# Interface mutations in a minibinder against a zebrafish CobW C-terminal domain

The target was the CobW C-terminal domain of zinc-regulated GTPase metalloprotein activator 1 from Danio rerio: TITFEVPGSVSEDLLNIFIQELLWEKTFKNKAGLPMTVIRLKGILSLQQKQKKVMLQGVHELYELEETPEFWADQEPRLNRLVFIGRNLDGEILKKEFIS

The starting design was a minibinder of 93 residues: RSWQALFDEATPRWLIYLQQLERLDPRWYARIYPKYMRLADAYIDITLLQGASDSRRTRRRVRRMARQFLKDFRKVSRDFRRVERFVRRRLGQ

Backbone model:
């Protein structure tokens, strides 16, 4: 199981590219050169231009983003927290790709 | 010990056996795979809840969810012991 947090708000367009490369194209490899395969993915995200927290959910190649009812408070730091279960996952690589 | 460690320790082995079961007995696979997925979903839900707050209310919810998780984990573990025996017999191990 891989979990990481990234501060700040993320672009929805770049997020979709990251998820599609991860789930559909399977572009990311671990240090052994093996493709990373996700079985289950959930995250609570701060998306740019959105005041509500966004839930990301993925099962194999299917995913969705949905606004939750909860708002980011004025003093609450914006944060993205993701949890992945799958095969051949490398958390350092995944976090790096998520940020880029 | 912890519910996190039990799940993390079991998952790599269980995923290997699930992959073999899918080939060898797809109908049994279809019955077992959703049980594993429900555990995985519960694990992620508890993990996200723990990360969201350290309040007393949240800690109580986490404990309740972890107790239920452990009950379900034990049931699924029993199923996987049977799957492992079947797979080993069919592969000559």

The site lay mainly on the target's β-strands and was covered by helices 1 and 2 of the binder. From helix 1, F7 rested on target I85, L15 lay against target I39 and R87, and D8 formed a hydrogen bond to target T1. From helix 2, I44, T47 and L48 covered the nonpolar surface around target V83 and I85, while D41 and D45 paired with the basic patch of target R40 and K42. Hydrogen bonds flanked this region, from binder Y33 to target H60 and from the backbone of binder G51 to target R81.

All structures were computer models, and effects on binding were predicted from them rather than measured. Each candidate was made from, and compared with, the best design up to that point, termed the template. Residues belong to the binder unless identified as the target's.

## Helix 2 at target I39, H60 and V83

Candidate 1 changed R to Q at position 1, M to L at position 37 and F to Y at position 86, and was a slightly better predicted binder. Only position 37, in helix 2, lay at the interface. Methionine had rested against target I39 and R40, whereas the shorter, branched leucine only grazed I39, so the contacts did not explain the gain. All three mutations entered the template.

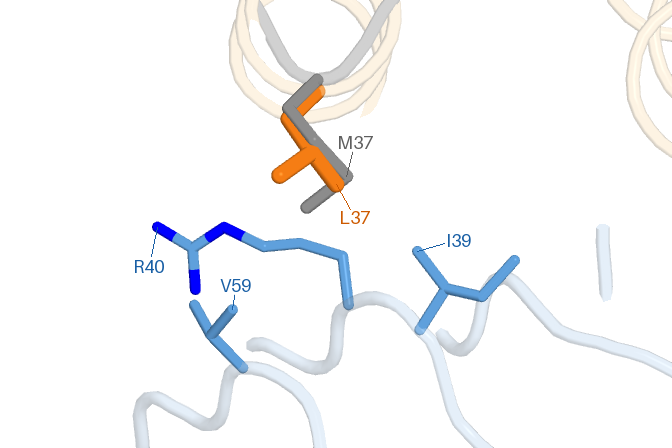
M to L at position 37 near target I39, R40 and V59, with the old side chain in gray, the new one in orange and target residues in blue. In every panel, a dashed line is a polar contact in that particular model; the text counts only contacts that most of the models share.

In candidate 2, Y to E at position 33, L to M at position 37 and Y to F at position 86 left predicted affinity about the same. Glutamate kept neither the hydrogen bond nor the close packing that tyrosine had made with target H60, and L15 drew away from target I39 and R87. Methionine reached target I39 and H60, which may have compensated. The template was retained.

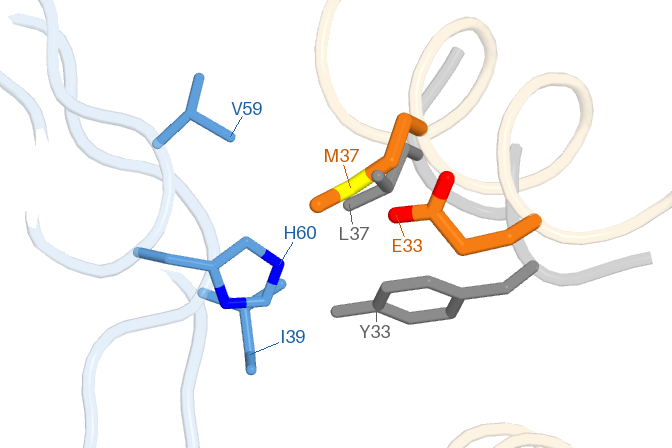
L to M at position 37 and Y to E at position 33, with target I39, V59 and H60.

Candidate 3 combined E to Q at position 22 with Y to D at position 33, and predicted affinity rose slightly. Aspartate kept the hydrogen bond to target H60 without the ring's packing, suggesting that a small polar group was sufficient beside this loop. Position 22 had no lasting contact with the target, but new contacts appeared elsewhere: L15 met target G86, Q19 hydrogen-bonded to target R87, and L37 settled on target V59. Either mutation could have been responsible, and both were carried forward.

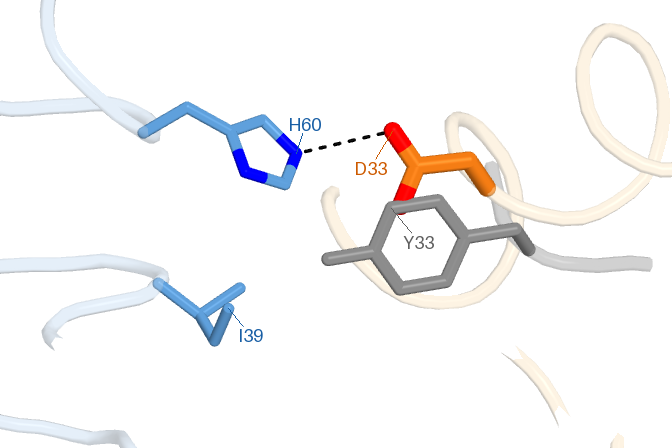
Y to D at position 33, beside target I39 and H60.

Candidate 4, with D to K at position 8, D to Y at position 33 and T to L at position 47, was a poorer predicted binder. Lysine lost the hydrogen bond to target T1 and brought a positive charge toward an already basic site. Tyrosine regained its packing against target H60, and leucine, like threonine, lay on target V83. L48 gained contacts, while L15 traded packing at target G86 and R87 for a backbone hydrogen bond and Q19 released target R87. The losses along helix 1 may have outweighed the gains, and the mutations were discarded.

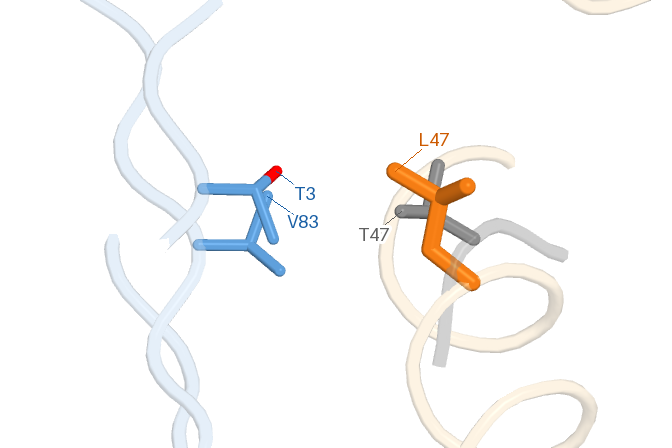
T to L at position 47, with target T3 and V83.

## The strand surface and its margins

Candidate 5 introduced L to K at position 37, G to E at position 51 and A to D at position 52, and predicted affinity fell steeply. The binder could no longer be placed reliably, so only the old contacts could be interpreted. L37 had lain on target V59, a nonpolar partner ill suited to a charged group, and G51 and A52 had adjoined target R81. Acids near an arginine might seem complementary, but any such benefit did not rescue this combination.

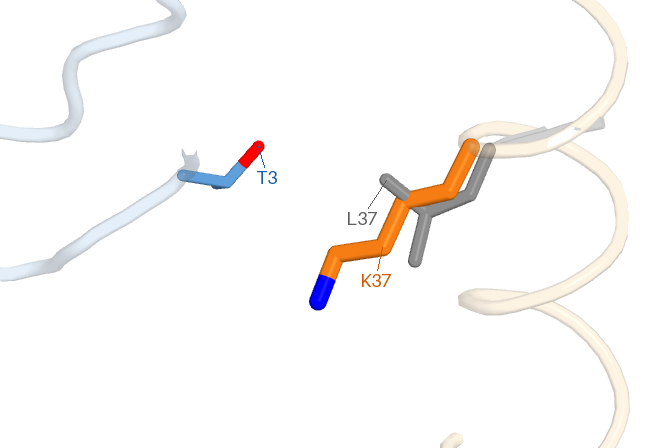
L to K at position 37 with target T3, the old binder superimposed on the new pose.

In candidate 6, T to I at position 11 and T to F at position 47 were predicted to diminish binding greatly. No dependable binding mode emerged. In the template, T11 had brushed target I85 and T47 had rested on target V83. Although both partners were hydrophobic, larger nonpolar side chains may not have fitted between the helices and the strands.

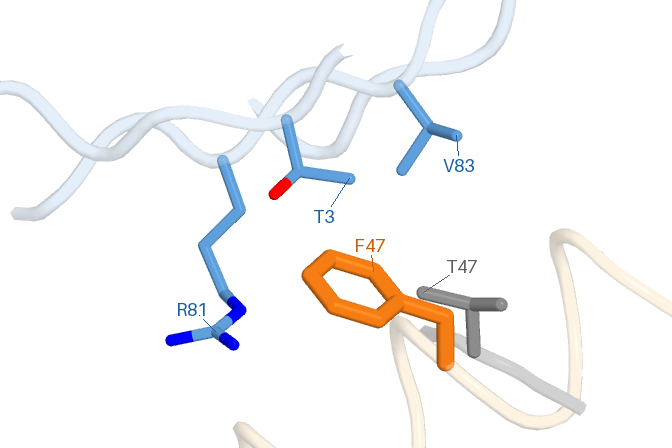
T to F at position 47, among target T3, R81 and V83.

Candidate 7 changed Y to T at position 29 and L to T at position 48, and was a far poorer predicted binder. Its placement on the target was uncertain. Y29 had only skimmed target H60, but L48 had been seated among target K42, R81 and V83. Threonine is shorter, more polar and less favorable in a helix than leucine, making position 48 the likelier cause, although it was not tested alone.

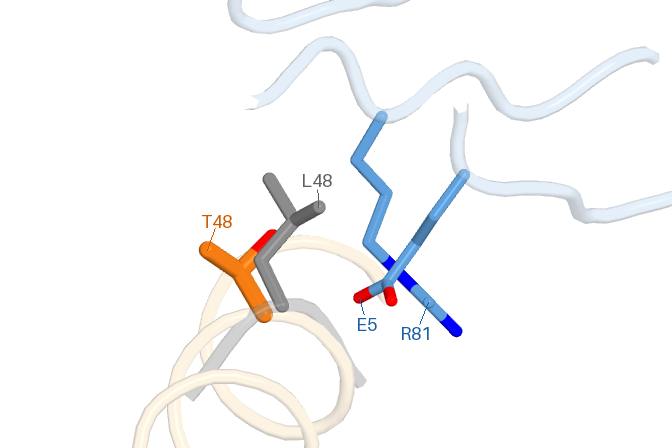
L to T at position 48 with target E5 and R81, the old binder overlaid on the new pose.

With T to Y at position 11 and A to Q at position 52, candidate 8 showed a large decrease in predicted affinity. It too lacked a well-defined complex. The original residues had made only glancing contact, T11 with target I85 and A52 with target R81. Together with candidate 6, this suggested limited room at position 11, though each enlargement came with another mutation. Candidate 3 remained the template.

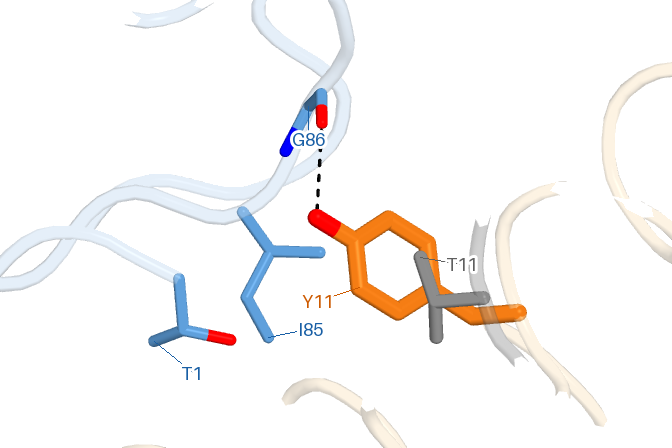
T to Y at position 11, near target T1, I85 and G86.

Candidate 9 carried Q to E at position 19, D to E at position 33 and L to M at position 37, and predicted affinity was essentially unchanged. E19 turned the hydrogen bond with target R87 into a salt bridge, E33 still bonded to target H60, and position 37 exchanged target V59 for I39 and H60. Meanwhile D41 lost its salt bridge to target K42, and A40 and I44 lost some packing. These changes may have cancelled, and none was adopted.

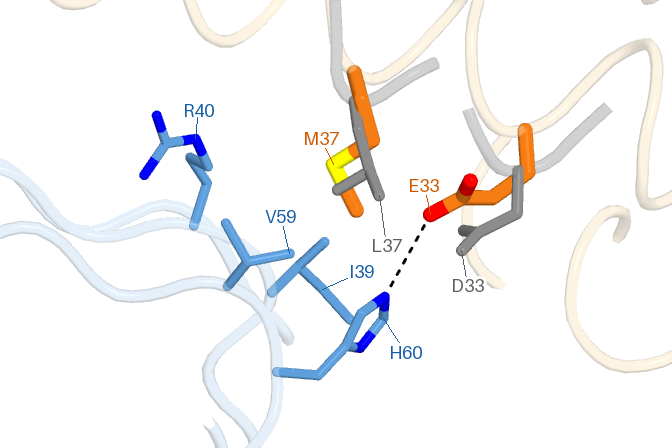
L to M at position 37 and D to E at position 33, with target I39, R40, V59 and H60.

Candidate 10 changed A to Y at position 40 and I to E at position 44, and predicted affinity fell sharply. No trustworthy arrangement of the two chains was obtained. I44 had occupied the center of the interface, touching target R40, L41, K42, V83 and I85, and burying a carboxylate there would probably be costly despite the basic neighbors. A40 had fitted against target R40, where a tyrosine ring may also have been too large.

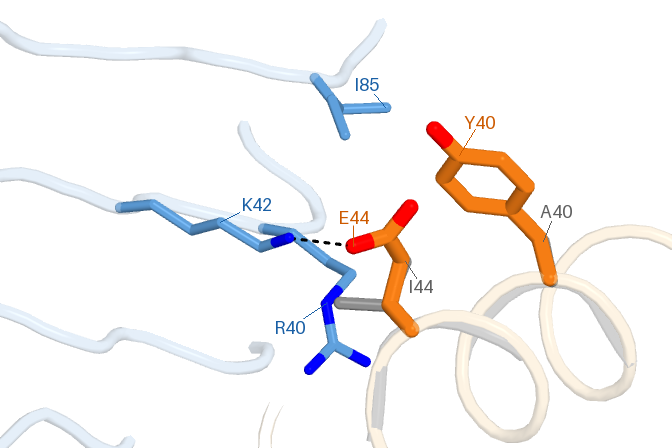
I to E at position 44 and A to Y at position 40 with target R40, K42 and I85, the old binder superimposed on the new pose.

## The rim at target H60, R81 and R87

In candidate 11, D to E at position 33 and L to M at position 37 made no appreciable difference to predicted affinity. Methionine lay against target I39 and R40, while glutamate scarcely reached target H60. L15 parted from target G86 and R87, and Q19 lost its hydrogen bond. The pair thus appeared tolerated, and the similar result for candidate 9 implied that its E19 salt bridge had added little. The template did not change.

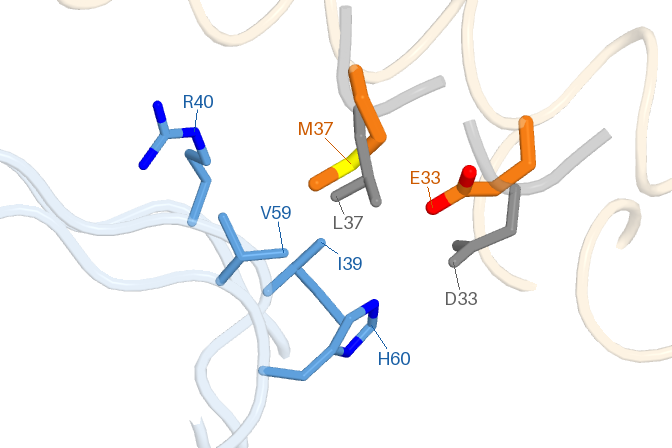
Target I39, R40, V59 and H60 around L to M at position 37 and D to E at position 33.

Candidate 12 combined Q to A at position 19 with D to E at position 33 and L to M at position 37, and was a slightly poorer predicted binder. Positions 33 and 37 behaved as in candidate 11, and L15 again loosened. Alanine could not hydrogen-bond to target R87 as glutamine had, and A40 lost contact with target R40. Since only position 19 distinguished the two candidates, alanine seemed to carry a small cost in this setting.

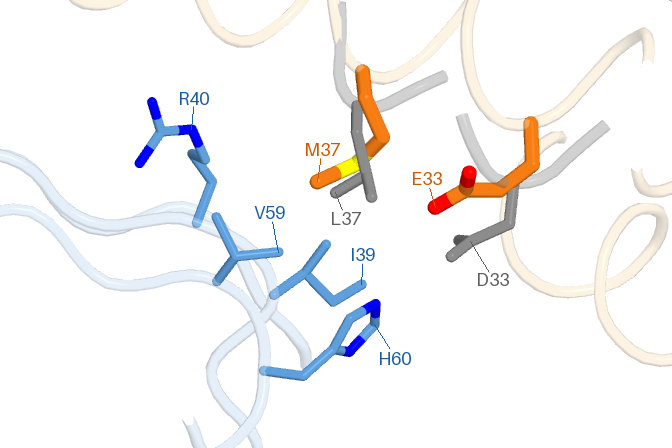
D to E at position 33 and L to M at position 37, facing target I39, R40, V59 and H60.

Candidate 13 changed Q to A at position 19, G to A at position 51 and F to L at position 69, and predicted affinity increased. A19 kept only a faint contact with target R87, and position 69, in helix 3, stayed clear of the target. At position 51, a backbone hydrogen bond to target R81 gave way to packing against that residue. Alanine supplies a methyl group and stabilizes helices better than glycine, making it a plausible source of the gain, though L69 could have acted through the fold. This candidate became the template.

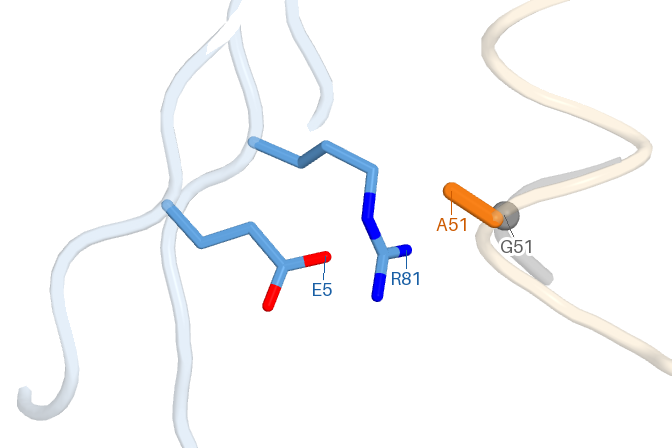
G to A at position 51, beside target E5 and R81.

In candidate 14, D to Y at position 33, L to M at position 37 and Y to F at position 43 were predicted to diminish binding severely. Y33 and M37 recovered their starting contacts, and F43 lay on target T1 as tyrosine had. Packing was lost between L15 and target G86, A40 and target R40, and I44 and target L41, although D8 and L48 gained contacts. These shifts did not readily explain so large a decline. The missing hydroxyl at position 43 may have mattered, but it was never isolated.

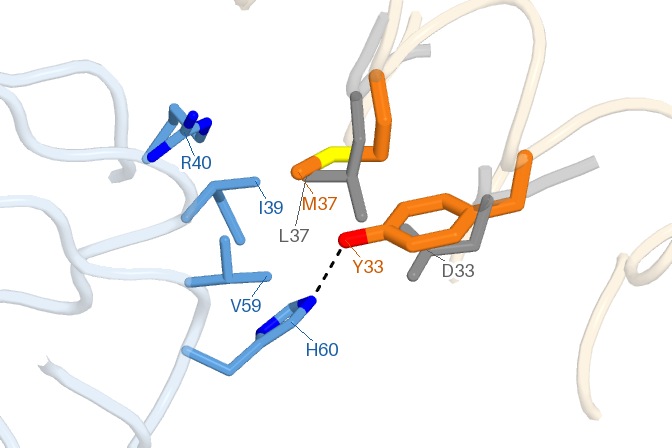
L to M at position 37 and D to Y at position 33, with target I39, R40, V59 and H60.

Candidate 15, with D to E at position 33, L to M at position 37 and A to G at position 51, was a poorer predicted binder. E33 bonded to target H60, M37 lay on target I39 and H60, and glycine went back to a backbone hydrogen bond with target R81. A40, D41 and I44 lost the same contacts as in candidate 9. Because the first two mutations had been neutral together in the earlier template, the result supported a benefit from alanine at position 51, which was kept.

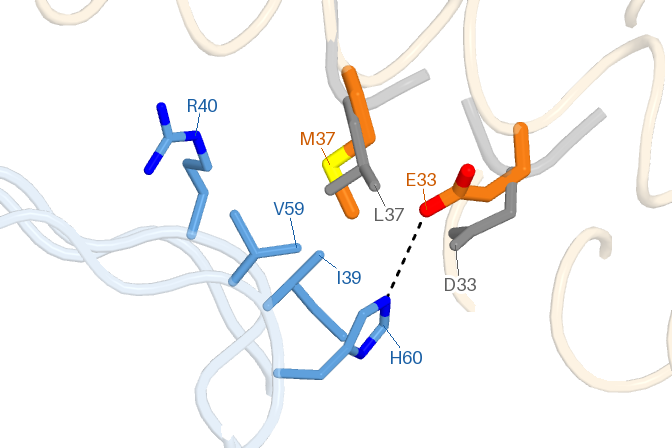
L to M at position 37 and D to E at position 33, alongside target I39, R40, V59 and H60.

## The helical scaffold and its target-facing surface

Candidate 16 changed S to T at position 2 and F to M at position 80, which together were predicted to boost binding. Neither position, in helices 1 and 3 respectively, made a persistent contact with the target before or after. An effect on the binder's own fold was possible, but the interface offered no explanation. Both mutations joined the template.

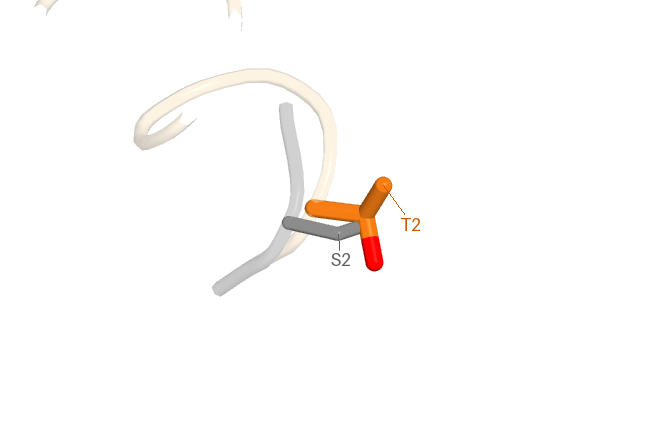
S to T at position 2, with no target residue near enough to be drawn.

Candidate 17 introduced A to D at position 19, D to L at position 33 and A to D at position 52, and predicted affinity decreased greatly. D19 formed a salt bridge with target R87 and D52 with target K53, but D52 also came close to the like charges of target E70 and E76. Leucine could not keep the hydrogen bond to target H60, and Y36, L37 and A40 lost their packing on target I39, V59 and R40, respectively. Repulsion and the loosening of this stretch of helix 2 probably outweighed the new contacts.

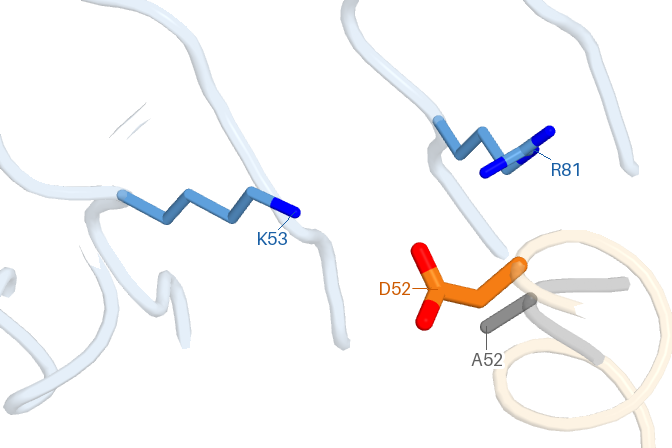
A to D at position 52, with target K53 and R81.

Candidate 18 changed F to N at position 7, L to N at position 15 and L to E at position 48, and was a much poorer predicted binder. Its position on the target could not be established. F7 had covered target I85, L15 had lain across target I39, G86 and R87, and L48 had rested on target R81 and V83. The polar replacements presumably removed hydrophobic support from both helices at once, so their separate costs remained unknown.

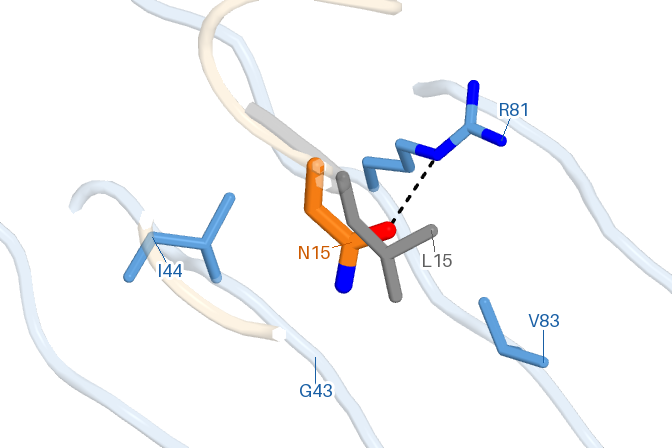
L to N at position 15 with target G43, I44, R81 and V83, the old binder overlaid on the new pose.

In candidate 19, A to D at position 19, L to G at position 37 and A to E at position 51 brought a large fall in predicted affinity. D19 again paired with target R87, and E51 lay against target R81 with a backbone hydrogen bond but no salt bridge. Glycine gave up the contact with target V59 and merely brushed target R40. Nearby, D33 lost its bond to target H60, and Y36 and A40 lost their packing, consistent with glycine leaving a gap and weakening the helix.

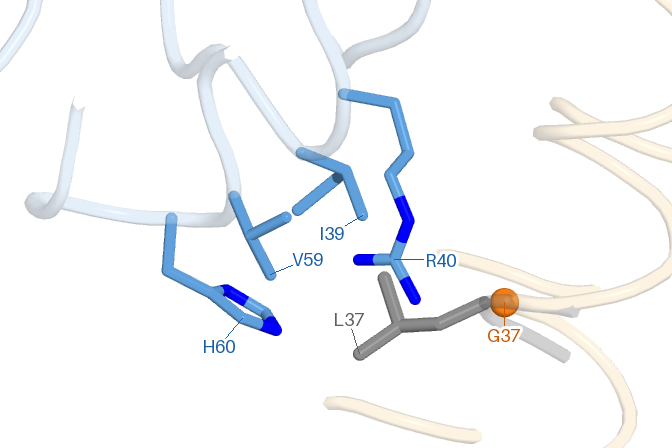
L to G at position 37, near target I39, R40, V59 and H60.

## The interface as a whole

The best design was candidate 16, a far better predicted binder than the starting design, with an interface modelled at moderate confidence. It had acquired Q1, T2, A19, Q22, D33, L37, A51, L69, M80 and Y86.

Its sequence was: QTWQALFDEATPRWLIYLAQLQRLDPRWYARIDPKYLRLADAYIDITLLQAASDSRRTRRRVRRMARQLLKDFRKVSRDMRRVERYVRRRLGQ

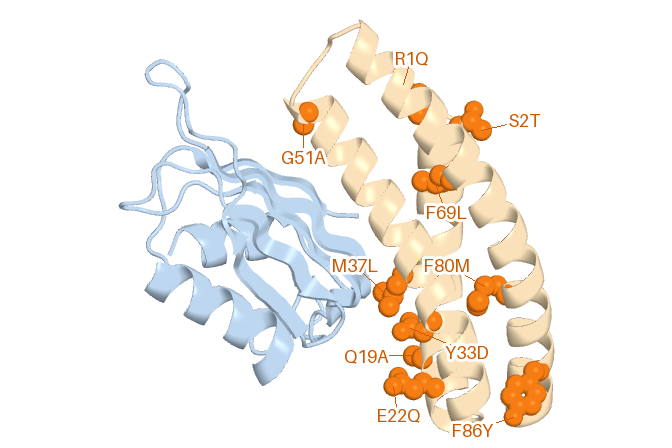
The final complex, with the target in pale blue, the binder in pale orange and side chains that differ from the start as orange spheres.

The predictions favored a hydrophobic center, with F7, L15, I44 and L48 covering target I39, V83 and I85 and the nonpolar stems of nearby basic side chains. Beside it, the acidic D41 and D45 complemented target R40 and K42, although neither was varied, and D8 and Y43 held target T1. At the rim, the preferred combination was a hydrogen-bonding residue at position 33 for target H60, leucine or methionine at position 37, and alanine at position 51 against target R81.

Because mutations came in groups, the features to avoid were inferred from combinations. The predictions disfavored polar or charged residues in the hydrophobic center, added bulk at positions 11, 40, 47 and 52, and lysine or glycine at position 37. Extra salt bridges at the rim gave no evident predicted gain, and did not make up for lost packing or for an acid placed near target E70 and E76.